Target: aminopeptidase from Enterococcus (possibly a single domain of it)

Target sequence: MGWMDQLKENFSFSELTGLYQAYQKGNLDIKGLLNNDFLKKYTDFADLDAFMAKLGIKDENQIMDFLKDRGNRQKADQVVNAHTQFDSVIAMLKKALNQ

Starting binder sequence: MSRKERIQARLDRLIARHDRLLRQAENSEAAYQRARSEGRLSPSLRREFARIPYRLMRQIKRAQAQIQRLMDMS

A model of the two together, with the target as the first chain:
């Protein structure tokens, strides 16, 4: 992996921590971001409940706490890669934020 | 200040440091590319530029580990 590829991975970590800070401050509306229109356009999920079920969680308030664990992020990335056009859960959340 | 607030404050500082280190790495790459394109890349300067990413990446990874530990505690 080249120097620039390593640097890009570290910017992805920066994006995760930014989302986590926003969530901790009450400034991140996951249900609004991963709404049905977004999910139907970019994923094979009918709704947010279907996505959360693949992760083994029951409501959107658990998503960011789930993602703070490195192993859970890897699991979420596998689910996202299998069911969406994105390579990672962070990439999907970024796309939703820019809608 | 509560324990939660102390952890959050330290987390905010480490995230800021991590972001500064990333910008320093970006600036170093830009400076390297500029020196290369302007024909100012002597052998000694090339060796200097080769060491900067190593140092910065170690600091970046250390900051990430610290951030992850604090996130795990919160």
């Amino acid at each position: 992996m080249g120097w620039m590829d390593q640097l890009k991975e570290n910017f992805s970590f920066s994006e995760l921590t930014g989302l986590y800070q926003a969530y901790q401050k009450g400034n991140l509306d996951i249900k609004g971001l991963l709404n049905n229109d977004f999910l139907k356009k970019y994923t094979d999920f009918a709704d947010l409940d279907a996505f959360m079920a693949k992760l083994g969680i029951k409501d959107e308030n658990q998503i960011m706490d789930f993602l703070k664990d490195r192993g859970n992020r890897q699991k979420a990335d596998q689910v996202v890669n299998a069911h969406t056009q994105f390579d990672s859960v962070i990439a999907m959340l970024k796309k939703a934020l820019n809608q | 200040m509560s324990r939660k607030e102390r952890i959050q404050a330290r987390l905010d500082r480490l995230i800021a440091r991590h972001d500064r280190l990333l910008r320093q790495a970006e600036n170093s790459e830009a400076a390297y590319q500029r020196a290369r394109s302007e024909g100012r890349l002597s052998p000694s300067l090339r060796r200097e530029f080769a060491r900067i990413p190593y140092r910065l990446m170690r600091q970046i990874k250390r900051a990430q580990a610290q951030i992850q530990r604090l996130m795990d505690m919160s």

All structures and effects described here came from computation, and none was measured by experiment.

## Design 1: M71R

Met71, near the end of the binder's second helix, packed against the target's Tyr20 and Lys68. After M71R, the predicted interface was far less stable than that of the starting binder, which remained the reference. The variant could not be placed on the target with confidence. Arginine probably replaced useful nonpolar packing with a positive charge, close to the target's own Lys68 and Arg73.

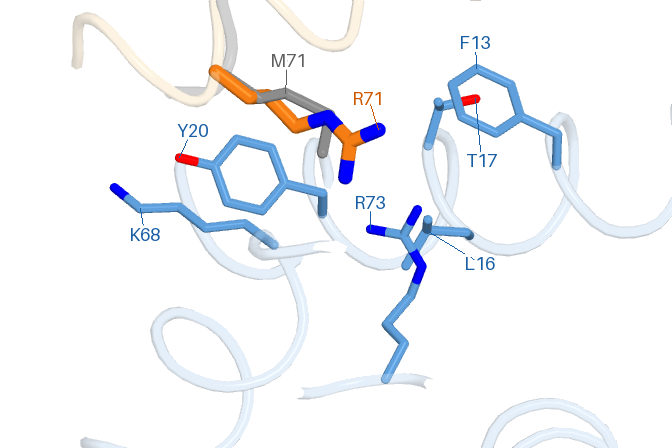
M71R laid onto the earlier design's pose, with the old side chain in gray, the new one in orange, and target residues including Phe13, Tyr20, Lys68 and Arg73 in blue. Each close-up shows one of several predicted models, with close polar atoms joined by dashes; the text follows the consensus of the predictions, so the two can differ.

## Design 2: H18K

His18, on the binder's first helix, lay against the target's Phe13 and Ser14. With H18K, the predicted affinity fell sharply, and the mutation was dropped. No reliable binding geometry emerged. A flat imidazole can fit closely against an aromatic neighbor, whereas a flexible, charged lysine may have packed poorly and been costly to shield from water.

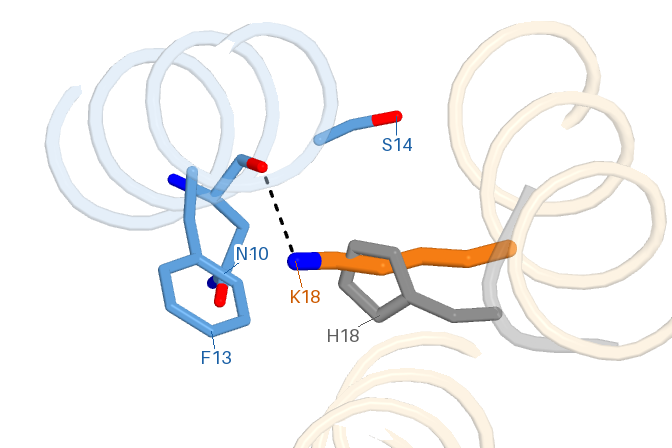
H18K with target residues Asn10, Phe13 and Ser14.

## Design 3: P53I

Pro53, in the binder's second helix, rested on the target's Trp3. When P53I was made, predicted binding stayed about level, so the reference was unchanged. Ile53 also packed on Trp3, but the binder's Met57 lost its contact with that ring. The branched side chain may simply have traded one nonpolar contact for another.

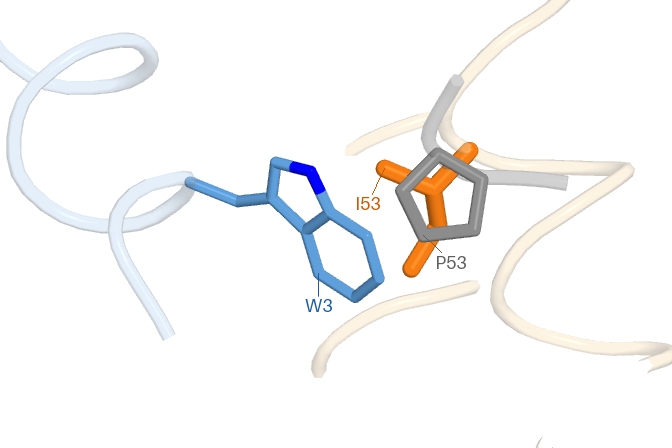
P53I with the target's Trp3.

## Design 4: I15N

Ile15, on the binder's first helix, packed against the target's Thr17 and Gln21. Compared with the reference, I15N was predicted to reduce affinity, and it was not kept.

Asn15 hydrogen-bonded to both of those residues. Elsewhere, the binder's Gln8 and Leu11 reached Gln21 and its Ile67 reached Thr17, while Met57 lost Trp3. Hydrogen bonds at an interface largely replace ones already made with water, so the new ones probably did not repay the loss of isoleucine's hydrophobic surface.

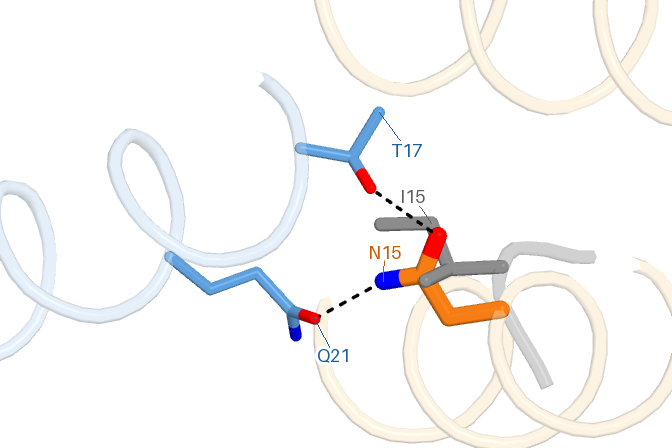
I15N with target residues Thr17 and Gln21.

## Design 5: Q64L

Gln64, on the binder's second helix, hydrogen-bonded to the target's Asn10 and packed on Phe13. The Q64L variant was predicted to bind far worse and was set aside. Its placement on the target was uncertain. Leucine could in principle pack on Phe13, but it has no amide, and it may have left Asn10 covered yet short of a polar partner.

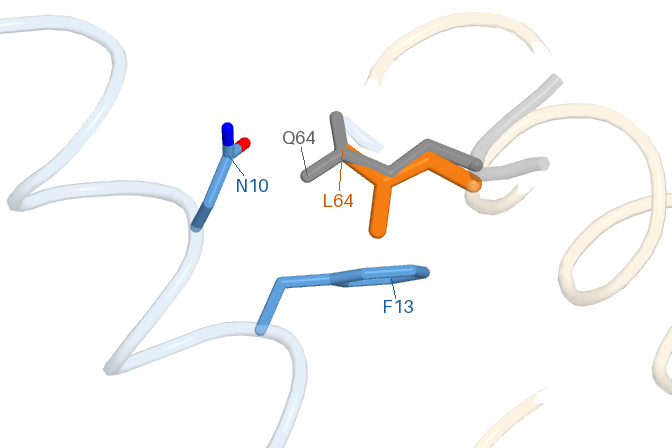
Q64L with target residues Asn10 and Phe13.

## Design 6: Q68R

The binder's Gln68, in the second helix, hydrogen-bonded to the backbone of the target's Lys68. Q68R was likely a setback for predicted binding, and the reference stood. The model gave no dependable arrangement of the complex. Arginine can also donate hydrogen bonds, so a more plausible problem was its long, positive side chain approaching the target's Lys68, Arg70 and Arg73.

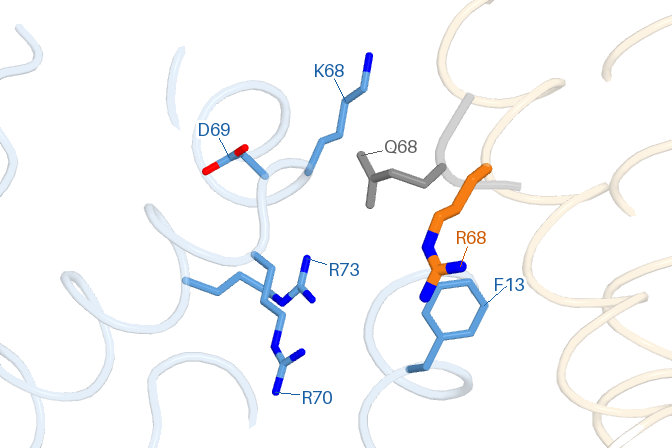
Q68R with target residues Phe13, Lys68, Asp69, Arg70 and Arg73.

## Design 7: L22Y

Leu22, on the binder's first helix, packed against the target's Asn10 and Phe11. The modelled interface was much less stable after L22Y, which was discarded. The variant had no well-defined position on the target. Tyrosine's rigid ring and polar hydroxyl may not have fitted a space suited to a compact aliphatic group.

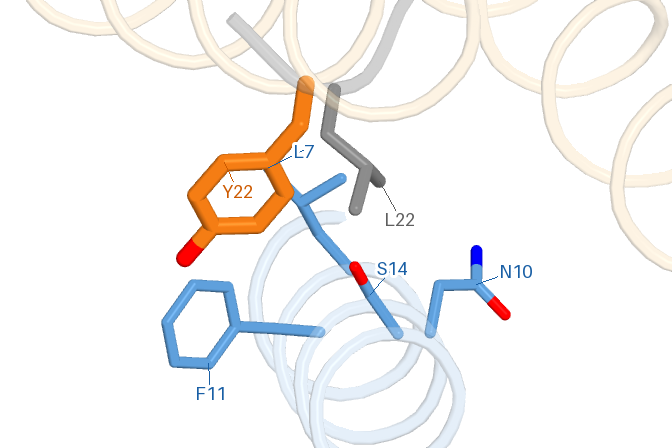
L22Y with target residues Leu7, Asn10, Phe11 and Ser14.

## Design 8: L22K

The same leucine, in contact with the target's Asn10 and Phe11, was next changed to lysine. With L22K, the computed affinity dropped steeply, so Leu22 stayed. Again the complex could not be modelled reliably. Both replacements were longer than leucine and ended in a polar group, suggesting a snug site that favored a moderately sized, fully nonpolar side chain.

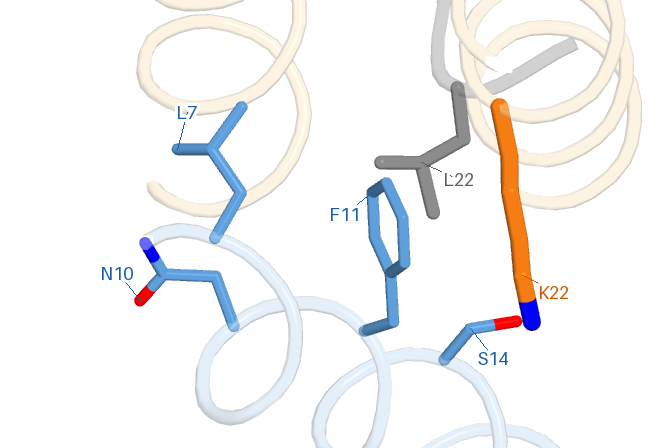
L22K with target residues Leu7, Asn10, Phe11 and Ser14.

## Design 9: I67M

Ile67, on the binder's second helix, packed on the target's Phe13. Making I67M lowered predicted binding, and the mutation was not carried forward. The binding mode was left uncertain. Since both residues are hydrophobic, shape probably mattered: a short, branched isoleucine may have supported the ring better than a long, flexible methionine.

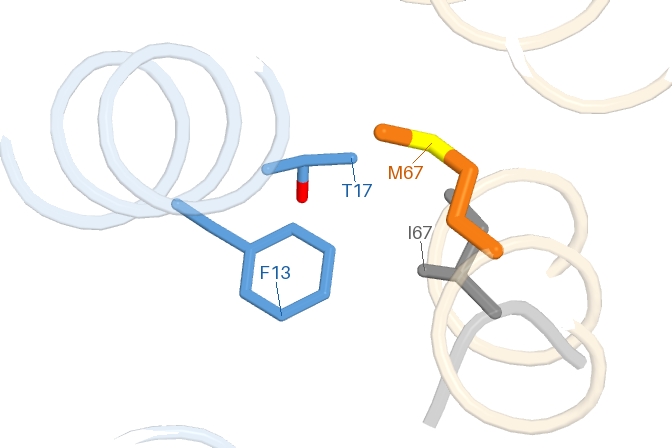
I67M with target residues Phe13 and Thr17.

## Design 10: S74E

Ser74, the binder's last residue, lay just beyond the second helix. It hydrogen-bonded to the target's Tyr20 and, through its backbone, to Lys68. Relative to the reference, S74E was predicted to weaken affinity and was not adopted.

Glu74 kept a hydrogen bond to Tyr20 and added one to the target's Gln24, but the backbone bond to Lys68 disappeared. Reaching Gln24 may have drawn the chain end away from a more useful anchor.

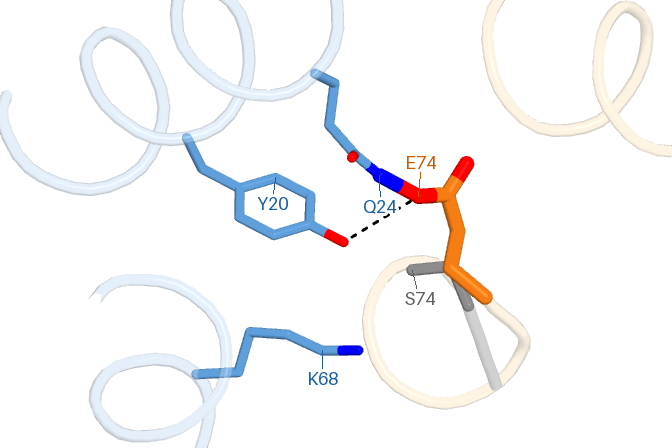
S74E with target residues Tyr20, Gln24 and Lys68.

## Design 11: A25L

Ala25, on the binder's first helix, sat against the target's Trp3 and Leu7. The A25L variant bound much worse in the prediction, leaving the starting binder as the reference. No trustworthy pose was obtained. Leucine suits such neighbors chemically, so the likely problem was crowding where there had been room only for a methyl group.

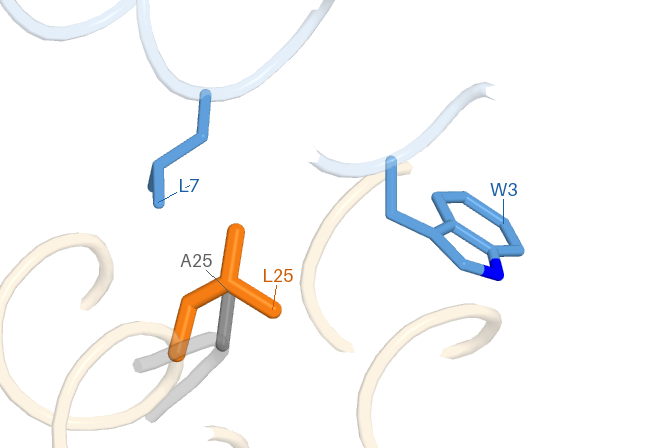
A25L with target residues Trp3 and Leu7.

## Design 12: P53M

The binder's Pro53, which lay on the target's Trp3, was this time replaced by methionine. P53M was likely an improvement in predicted binding, and the variant became the reference.

Met53 packed on Trp3, and the binder's Gln8 gained a hydrogen bond to the target's Gln21. Meanwhile the binder's Ala25 lost contact with Trp3 and Leu7, and its Glu29 lost a hydrogen bond to Trp3. The contacts alone did not explain the gain. Because isoleucine had made no clear difference here, methionine's reach and flexibility around the indole ring may have mattered more than hydrophobicity alone.

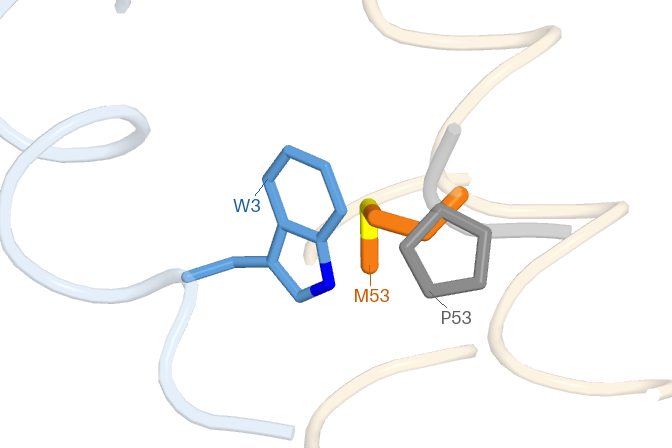
P53M with the target's Trp3.

## Design 13: S28V

Ser28, in the binder's first helix, had no consistent contact with the target. After S28V was added to the P53M reference, the modelled interface was more stable, and the double mutant became the new reference.

Val28 had no consistent target contact either. However, the binder's Tyr32 now packed on the target's Trp3 and its Leu11 on Tyr20, while the bond from Gln8 to Gln21 was lost. The effect was presumably indirect, perhaps through packing within the binder that brought Tyr32, one helical turn away, toward Trp3.

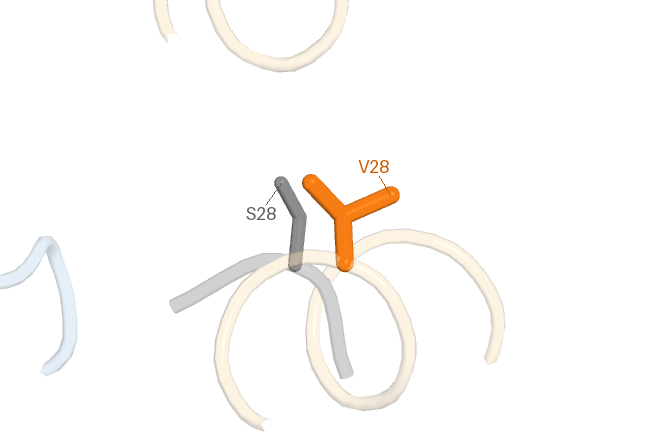
Close-up of S28V, with no target residue near enough to be drawn.

## Design 14: D72N

Asp72, at the end of the binder's second helix, only grazed the target's Lys68. With D72N, the predicted affinity stayed about where it was, and the reference was retained. Asn72 was equally marginal. The binder's Gln8 regained its bond to the target's Gln21, while Leu11 lost Tyr20. The negative charge apparently contributed little from this peripheral position.

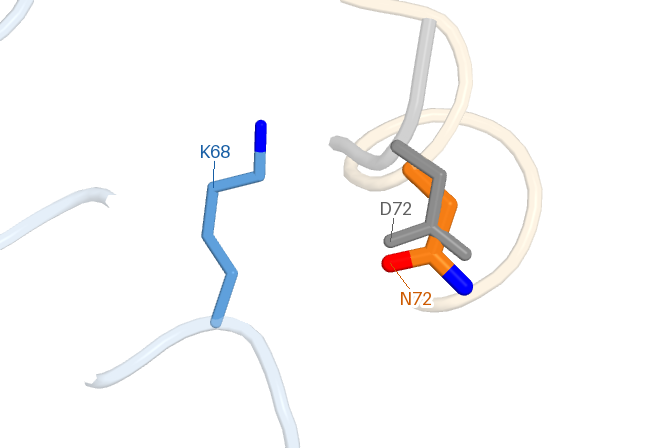
D72N with the target's Lys68.

## Design 15: Q68I

The binder's Gln68, hydrogen-bonded to the backbone of the target's Lys68, was now changed to isoleucine. Making Q68I left predicted binding essentially unchanged, so glutamine was kept.

Ile68 packed on the target's Phe13 and Lys68, and the binder's Asp72 formed a salt bridge with Lys68. Farther away, Leu11 lost the target's Tyr20, and Asp12 and Ile15 lost Gln21. These gains and losses may have cancelled. The backbone hydrogen bond thus seemed replaceable, consistent with charge or length having been arginine's problem here.

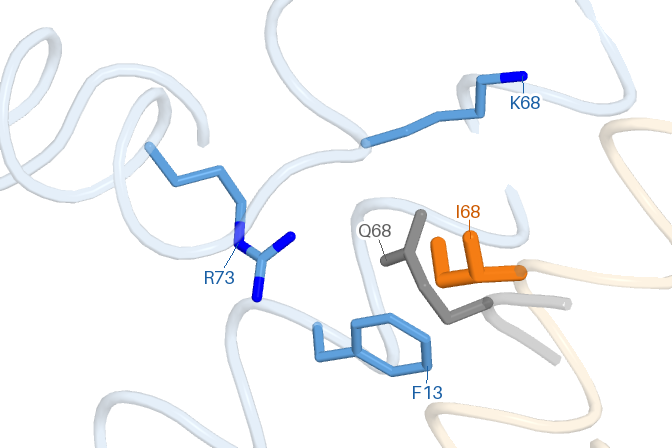
Q68I with target residues Phe13, Lys68 and Arg73.

## Design 16: F49L

Phe49, in the binder's second helix, made only glancing contact with the target's Trp3. Compared with the reference, F49L was predicted to enhance affinity, and it was kept. Leu49 likewise only brushed Trp3, so the contacts offered no explanation. The smaller side chain may have eased the binder's own packing near Trp3.

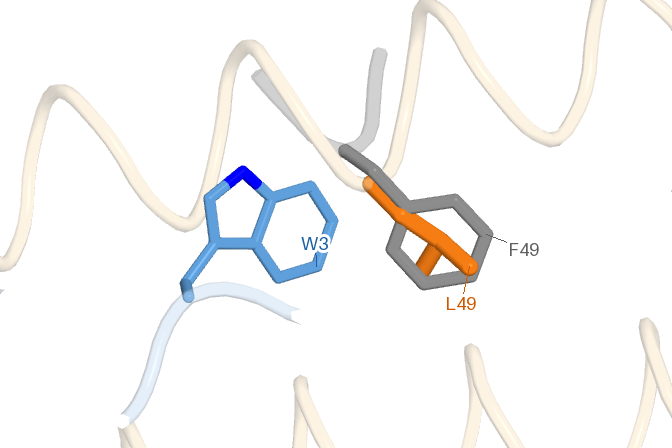
F49L with the target's Trp3.

## Final design

The best design carried S28V, F49L and P53M. It was predicted to bind far better than the starting binder, with a confidently modelled interface.

Final sequence: MSRKERIQARLDRLIARHDRLLRQAENVEAAYQRARSEGRLSPSLRRELARIMYRLMRQIKRAQAQIQRLMDMS

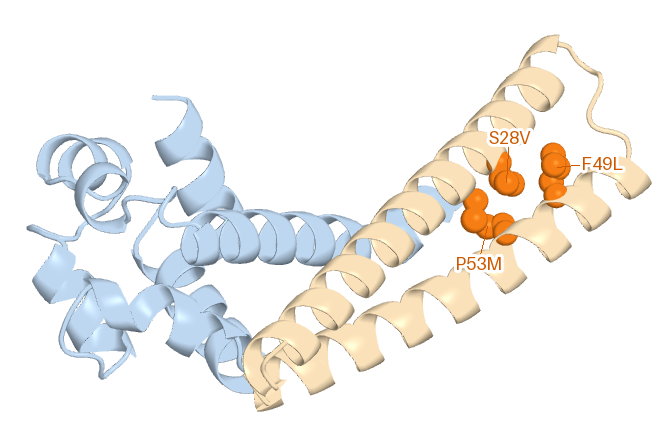
The whole final complex, with the target in pale blue, the binder in pale orange and the side chains that differ from the start as orange spheres.

## What the predictions favored

The predictions favored nonpolar packing along the target's helical surface from Trp3 to Tyr20. The binder's Tyr32, Met53 and Met57 gathered around Trp3, and all the retained mutations lay at this end. Flexible methionine suited position 53, while valine at 28 and leucine at 49 seemed to help indirectly.

Farther along, the preferred binder side chains were a compact leucine at 22 against the target's Asn10 and Phe11, histidine at 18 beside Ser14, and isoleucines at 15 against Thr17 and Gln21 and at 67 against Phe13. Met71 also packed on Phe13 in the final model. Position 64 favored an amide able to bond to Asn10, and serine was preferred to glutamate at 74. Position 68 tolerated glutamine or isoleucine, and 72 aspartate or asparagine.

The changes to avoid, by these predictions, were positive charge at binder positions 18, 22, 68 and 71, extra bulk at 22 and 25, methionine in place of the branched Ile67, and trading Ile15's packing for hydrogen bonds or Gln64's hydrogen bond for a purely nonpolar side chain.